Designing a minibinder against bacterial cytochrome c

Target, a bacterial cytochrome c: MRPRSMTLFAVFAAAATGSRLGAQAADAKANYDENCRKCHGVRGTPPKTMKEKFPKIATFDAKFLETHSVDSMVKVLTKGKNDDMKSFKDKMSPAELKAVAEYVHELQKAKP

Starting binder, 78 residues: MEELLARIAKILEGFSEEELYEMMERIEEEMDETMDMIEAAKSPEEKEELEKRNDMLMKIRFLMNDEVLKKQREKRAQ

Structure prediction before any mutation:
Amino acid sequence: MRPRSMTLFAVFAAAATGSRLGAQAADAKANYDENCRKCHGVRGTPPKTMKEKFPKIATFDAKFLETHSVDSMVKVLTKGKNDDMKSFKDKMSPAELKAVAEYVHELQKAKP
Amino acid sequence: MEELLARIAKILEGFSEEELYEMMERIEEEMDETMDMIEAAKSPEEKEELEKRNDMLMKIRFLMNDEVLKKQREKRAQ
Repeated sequence: MRPRSMTLFAVFAAAATGSRLGAQAADAKANYDENCRKCHGVRGTPPKTMKEKFPKIATFDAKFLETHSVDSMVKVLTKGKNDDMKSFKDKMSPAELKAVAEYVHELQKAKP
Repeated sequence: MEELLARIAKILEGFSEEELYEMMERIEEEMDETMDMIEAAKSPEEKEELEKRNDMLMKIRFLMNDEVLKKQREKRAQ
């Protein structure tokens, strides 16, 4: 007799402690890659070509992040910003919108 | 043009997600440098050639983005 619960406990406990944070960040990274990176760039600094095409595009630098909370960014993503950046409420759940906004706040920190 | 991009897309399959992110960041830097050269171009012919180069860099950047997304989807399917 093989107790599935004991095997699942050991695997899940180890994965949940370490992997849960990593998995959530990976999901946010994937959503950024799919919905945002094309225009906003790998690290949240749009290439000059994108700034020329979309003059109102935000750069996710320290100044932007200090003046725009995660919650305010979720509101913008939910409503849409303008004709060039429409609502994402049909593409991402509220939890996914929050996670991607949190990921944007981490983009510039990874750079040495 | 389509044949070249298809060959590039095939080559990109051989890189890891991490390598593709690094390559995309370098492409973004190269595009900014190319834009600076466009602004400094001395002739319409030089400007047009630089604009074609920048357009190609943009297309390669998008192919890298597409490959990253494919790799992420394949991971989820496992």

The site on the target included a helical stretch bearing acidic Asp33 and Glu34 and basic Arg37 and Lys38, a loop containing Val42, Arg43 and Pro47, and a further helical stretch from Lys48 to Lys53. The binder faced it with its second and third helices. All structures and outcomes here were computed, not measured. Each candidate was made by editing the running best binder and was compared with it.

1. The first candidate had aspartate in place of Glu28, isoleucine in place of Asp32 and glutamate in place of Leu69. Glu28 and Asp32 had hydrogen-bonded to the target backbone at Val42 and Lys48, respectively, while Leu69 lay against target Asp33 and Glu34. Calculations indicated that the edits disfavored complex formation. No reliable pose emerged. Lost hydrogen bonds or repulsion between acids could have contributed, but the edits were not separable.

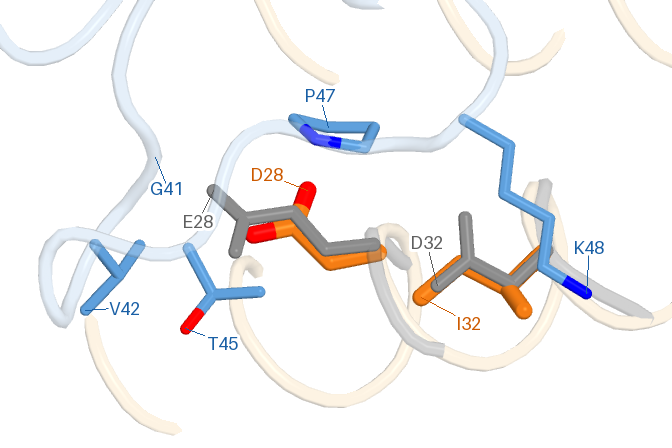
Aspartate at 28 and isoleucine at 32, overlaid on the earlier pose near target Val42, Pro47 and Lys48, with old side chains gray, new ones orange and target residues blue. The close-ups each come from a single predicted structure, whose polar contacts are dashed; the text follows the consensus of the predictions, so the two can differ.

2. Alanine stood in place of Phe62, which had rested against target Lys38. Following this edit, the binder was predicted to bind more weakly. Its placement became uncertain, perhaps because a methyl group could not cover the lysine's hydrocarbon stem as the ring had.

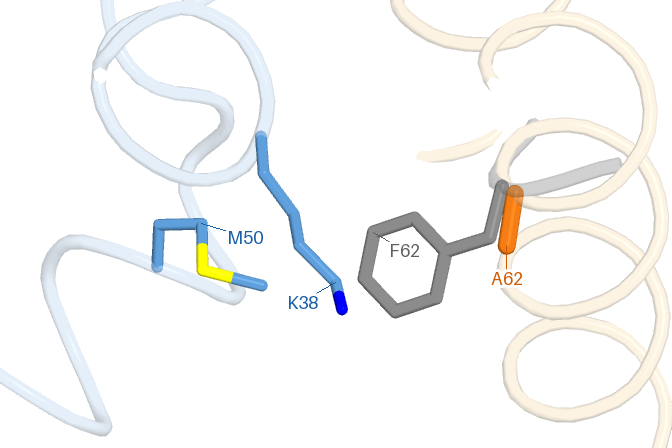
Alanine in place of Phe62, overlaid on the earlier pose beside target Lys38 and Met50.

3. This candidate had aspartate in place of Met1, tyrosine in place of Arg61 and valine in place of Leu69. Met1 had made no steady contact, Arg61 had hydrogen-bonded to the backbone of target Arg37 and Lys38, and Leu69 had touched target Asp33 and Glu34. Due to these edits, the modelled interaction was reinforced, and all three were carried forward. Tyr61 lay against target Lys38, Val69 kept the leucine's partners, and Asp1 stayed unengaged. Removing a positive charge beside basic residues may have helped, although no single edit could be credited.

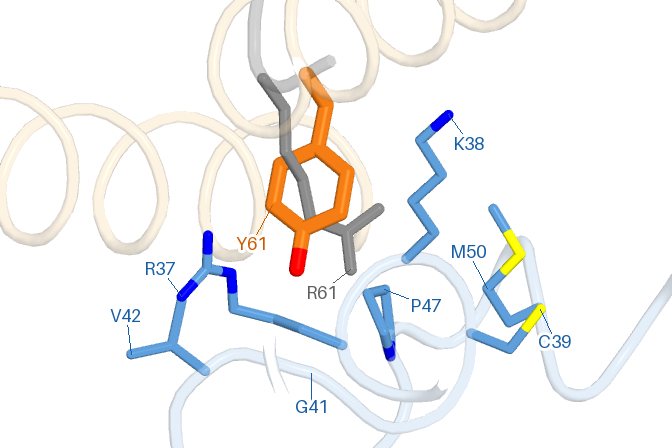
Tyrosine in place of Arg61, near target Arg37, Lys38 and Pro47.

4. Aspartate went in place of Glu46, which had no steady contact with the target. With this edit, affinity was expected to hold steady, and the running best was unchanged. Asp46 found no partner either, as suited a conservative swap outside the interface.

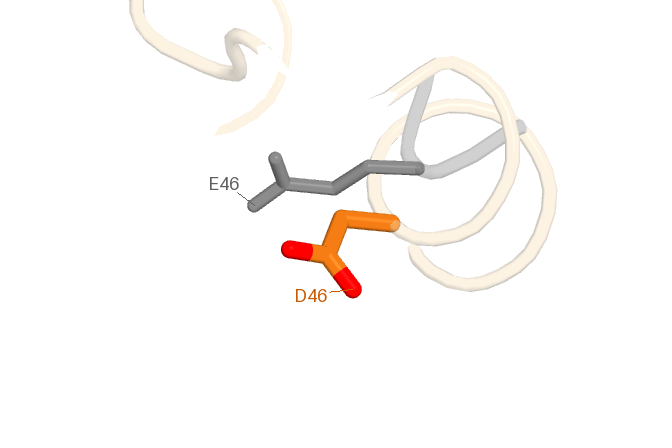
Aspartate in place of Glu46, with no target residue near enough to draw.

5. Aspartate went in place of Asn54, a hydrogen-bond partner of target Thr49. The computed verdict on binding was favorable, and the edit was kept. Asp54 preserved the bond and also fitted against the threonine. A carboxylate may have accepted that bond more strongly while complementing the lysines in this part of the target.

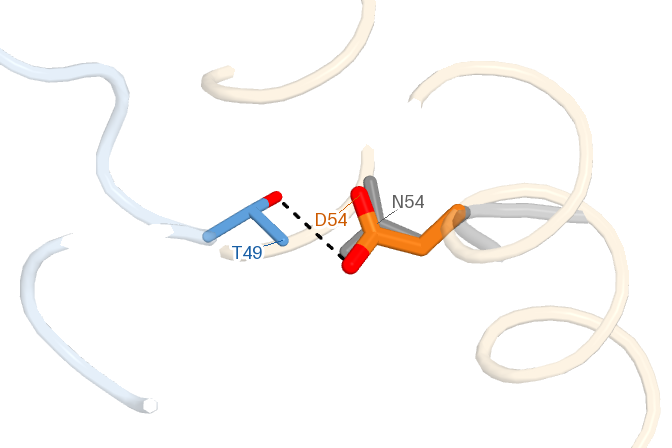
Aspartate in place of Asn54 beside target Thr49, with the old binder overlaid on the new pose.

6. Histidine stood in place of Asn65, which had hydrogen-bonded to target Arg37 and the backbone of target Asp33. Calculations indicated that this strongly disfavored complex formation. The complex could not be modelled with confidence. The bulkier ring probably could not reproduce the geometry by which the small amide both donated and accepted hydrogen bonds.

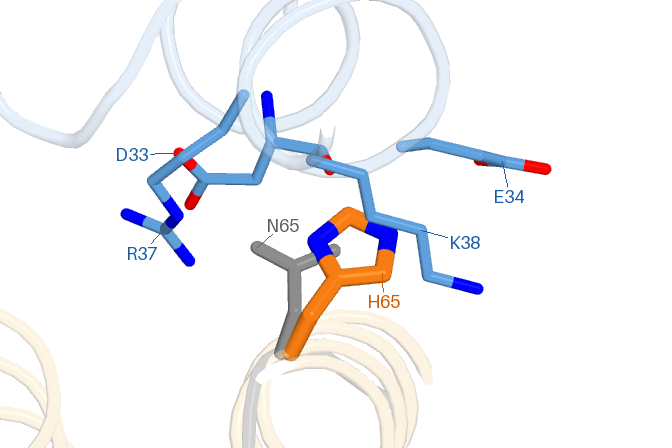
Histidine in place of Asn65, overlaid on the earlier pose near target Asp33, Arg37 and Lys38.

7. Valine went in place of Phe62, which by then touched target Lys38 and Met50. Following this edit, predicted binding was much weaker. Val62 reached only the lysine, and binder Met58 lost target Lys53, with new contacts farther along the helix failing to compensate. As with alanine, the side chain seemed too small for the space.

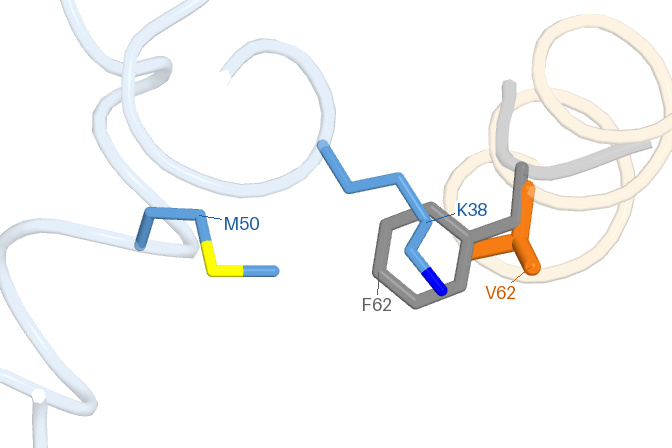
Valine in place of Phe62, beside target Lys38 and Met50.

8. This candidate combined tryptophan in place of Glu18, glutamine in place of Met31 and histidine in place of Asp36. On the target, the old residues had respectively grazed Pro112, leaned on Pro47 and formed a salt bridge with Lys48. Due to these edits, the modelled interaction was severely undermined. No dependable pose remained, and loss of the salt bridge was only one possible cause.

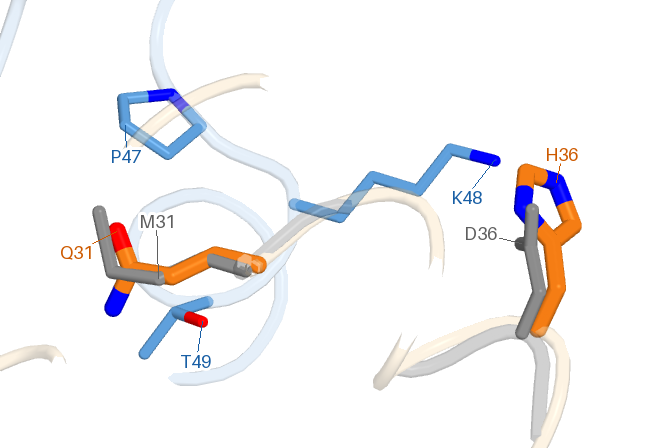
Glutamine at 31 and histidine at 36, overlaid on the earlier pose near target Pro47, Lys48 and Thr49.

9. Valine went in place of Glu28, which had touched target Val42 and Pro47 and hydrogen-bonded to the former's backbone. With this edit, affinity was expected to stay about level, and Glu28 was retained. Val28 kept only the proline contact. Binder Tyr61 gained a hydrogen bond to the backbone of target Arg37, possibly offsetting the loss, and binder Met31 moved from target Pro47 to Thr49.

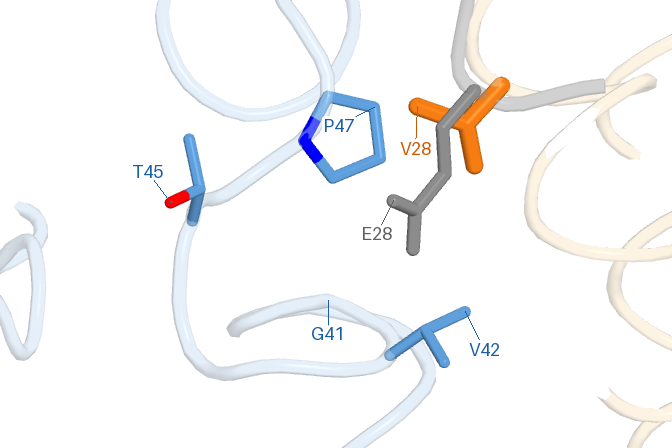
Valine in place of Glu28, near target Val42 and Pro47.

10. Threonine stood in place of Met31, which had lain against target Pro47. The predicted verdict on binding was unfavorable. Thr31 hydrogen-bonded to target Thr49, but binder Glu28, Asp54 and Met58 each lost some packing. The long methionine may have helped seat its neighbors in a way the short polar residue could not.

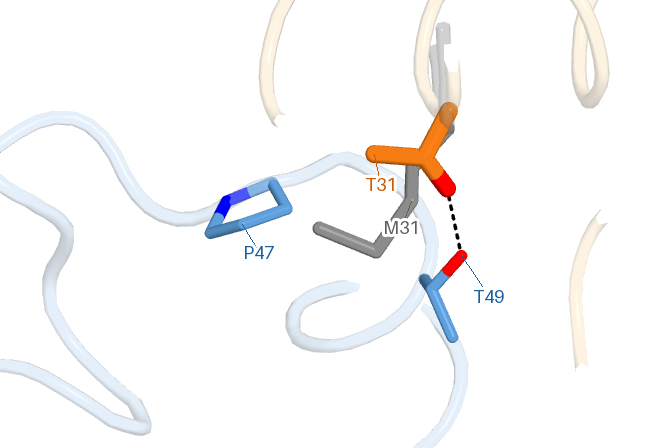
Threonine in place of Met31, beside target Pro47 and Thr49.

11. This candidate had aspartate in place of Glu28, phenylalanine in place of Asp66 and threonine in place of Gln78. Glu28 had held the target loop, Asp66 had formed a salt bridge with target Lys38, and Gln78 had no steady partner. Calculations indicated that the edits greatly disfavored complex formation. The pose was unresolved. Shorter reach at 28 and lost charge at 66 were both plausible causes.

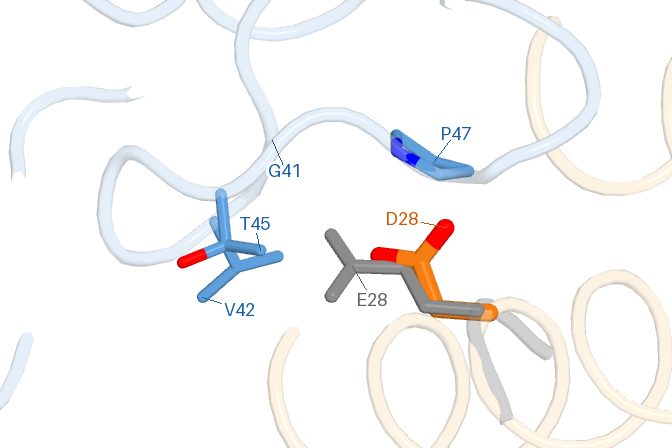
Aspartate in place of Glu28, overlaid on the earlier pose near target Val42 and Pro47.

12. Alanine went in place of Glu28, the partner of target Val42 and Pro47. Following this edit, the binder was predicted to bind more weakly. The pose shifted, and Ala28 only brushed the proline. Valine had also lacked the hydrogen bond, so alanine's poorer packing was the likelier problem.

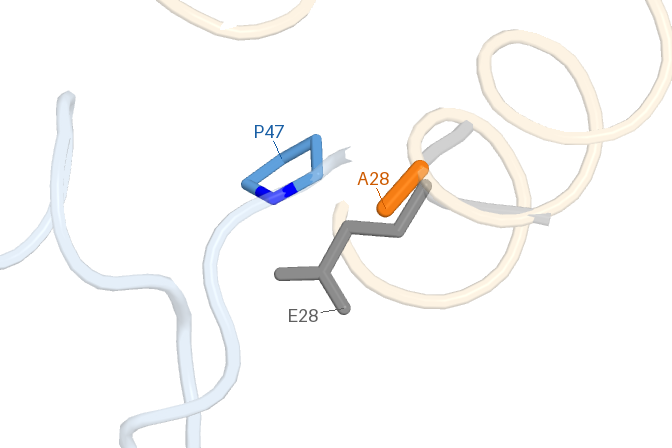
Alanine in place of Glu28 beside target Pro47, with the old binder overlaid on the new pose.

13. This candidate carried leucine in place of Asp32, methionine in place of Phe62 and serine in place of Asp66. Asp32 had bonded to the backbone of target Lys48, and the other two had both engaged target Lys38. Due to these edits, the computed interaction was badly undermined. No trustworthy pose was found. Disturbing the partners of both lysines may have been responsible, but each edit's share was unknown.

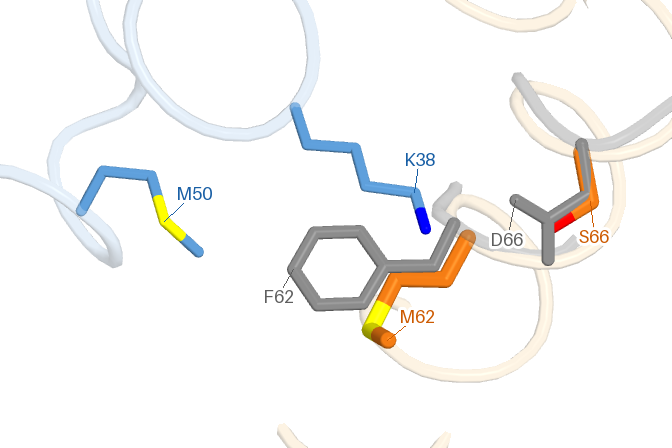
Methionine at 62 and serine at 66, overlaid on the earlier pose beside target Lys38 and Met50.

14. Asparagine went in place of Tyr21, which in the running best touched only the target's terminal Pro112. With this edit, affinity was expected to rise sharply, and the candidate became the running best. Asn21 kept that contact and added hydrogen bonds to target Arg37 and the Pro112 backbone. The compact amide apparently bridged the two well enough to outweigh a new close approach between binder Glu17 and the like-charged target Asp33.

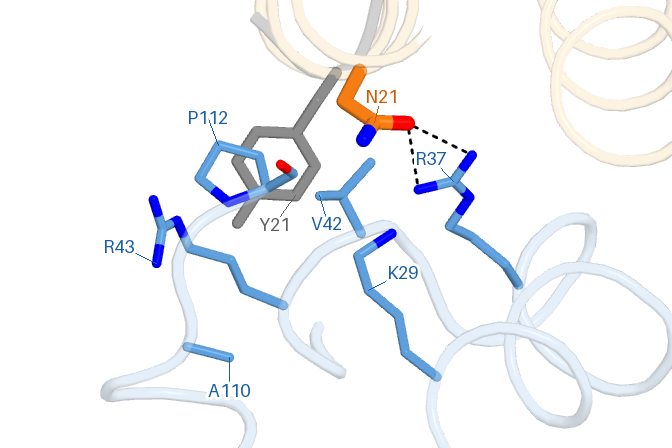
Asparagine in place of Tyr21, near target Arg37, Val42 and Pro112.

15. Lysine stood in place of Glu28, which still bonded to the backbone of target Val42 and touched target Pro47. The computed verdict on binding was strongly unfavorable. The binder could not be placed reliably. A long, positive side chain probably fitted poorly against a loop with target Arg43 and Lys48 nearby.

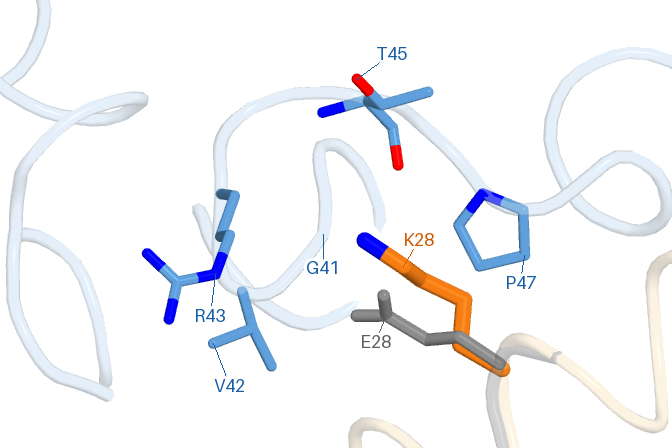
Lysine in place of Glu28, overlaid on the earlier pose near target Val42, Arg43 and Pro47.

16. Asparagine went in place of Asp32, which had touched target Lys48 and hydrogen-bonded to its backbone. Calculations indicated that this was about neutral toward complex formation, and Asp32 stayed. Asn32 made the same contacts, suggesting that shape and hydrogen bonding mattered more here than charge.

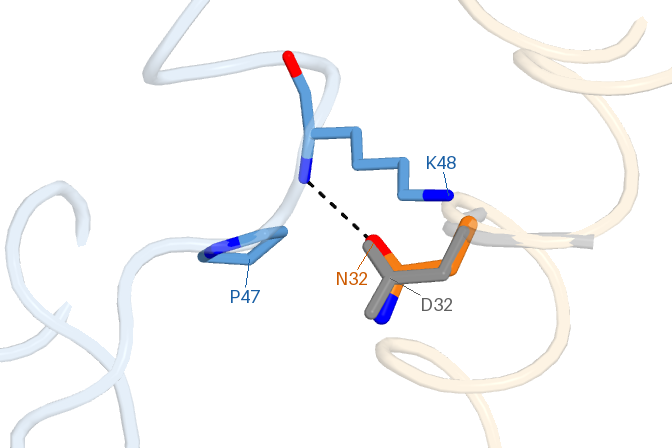
Asparagine in place of Asp32, beside target Pro47 and Lys48.

17. Leucine went in place of Glu28, against target Val42 and Pro47. Following this edit, predicted binding was far weaker. Leu28 touched the proline and made a backbone hydrogen bond with target Thr49, but the pose shifted and binder Asn21 lost its hold on target Pro112. Leucine's shape, unlike valine's, seemed to be accommodated only by displacing the binder.

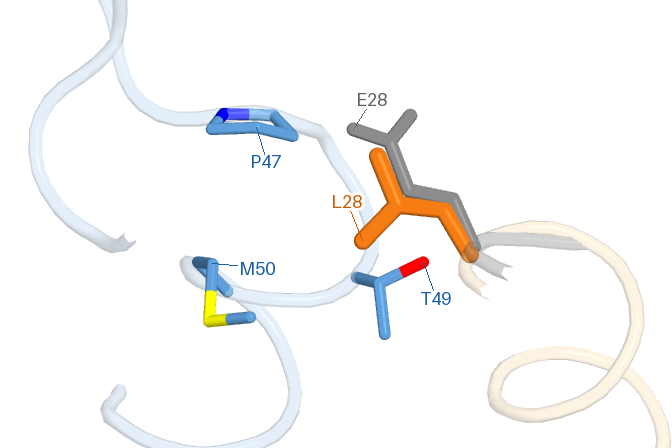
Leucine in place of Glu28 near target Pro47, Thr49 and Met50, with the old binder overlaid on the new pose.

18. Threonine stood in place of Glu25, which had formed a salt bridge with target Arg43 and touched target Val42 and Pro112. With this edit, affinity was expected to hold roughly steady, and it was not adopted. Thr25 merely grazed the valine and proline, and binder Asn21 lost its bond to the latter. The contacts did not explain this tolerance, though exposed salt bridges often contribute little.

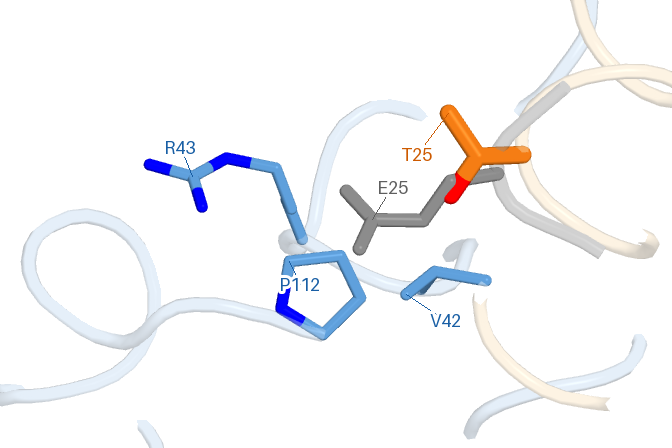
Threonine in place of Glu25, near target Val42, Arg43 and Pro112.

19. This candidate had aspartate in place of Glu25, glycine in place of Asp32 and serine in place of Asn65. On the target, Glu25 had paired with Arg43, Asp32 with Lys48, and Asn65 with Asp33 and Arg37. With these edits, affinity was expected to fall steeply. No convincing pose emerged. Lost hydrogen bonds or a helix loosened by glycine could have been responsible, but neither was isolated.

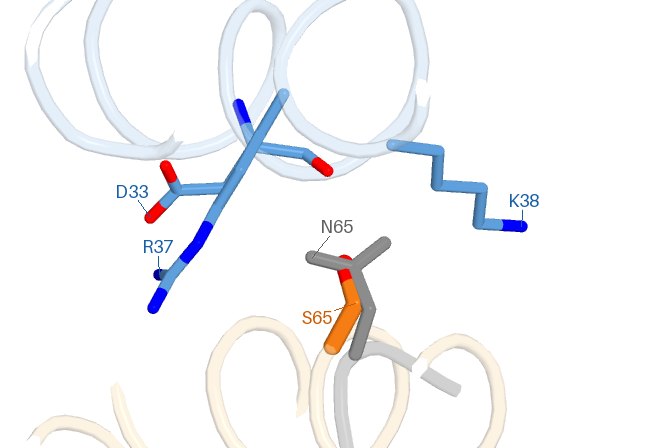
Serine in place of Asn65, near target Asp33, Arg37 and Lys38.

The best design overall was candidate 14: DEELLARIAKILEGFSEEELNEMMERIEEEMDETMDMIEAAKSPEEKEELEKRDDMLMKIYFLMNDEVVKKQREKRAQ

It differed from the start by Asp1, Asn21, Asp54, Tyr61 and Val69, and was predicted to bind far better, through a confidently modelled interface.

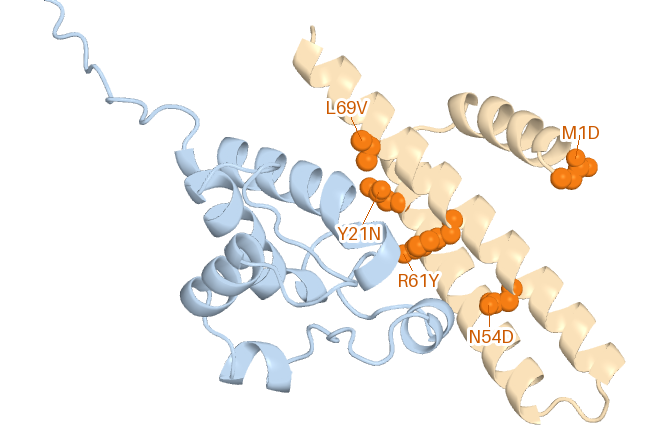
The final complex, with the target pale blue, the binder pale orange and the side chains that differ from the start as orange spheres.

Against this target, the predictions favored compact hydrogen-bonding side chains: asparagine at binder position 21 for target Arg37 and Pro112, asparagine at 65 for target Asp33 and Arg37, aspartate at 54 for target Thr49, and aspartate or asparagine at 32 for the backbone of target Lys48. They also favored large nonpolar residues, with phenylalanine at 62 against target Lys38 and Met50, and methionine at 31 beside target Pro47. Position 28 accepted glutamate or valine. Binder Tyr61 and Val69 were favored only within a group of edits, and the salt bridges from binder Asp36 and Asp66 to target lysines were never tested alone, while that from Glu25 appeared dispensable. The predictions argued against small residues at 62, histidine at 65, threonine at 31, and alanine, leucine or lysine at 28.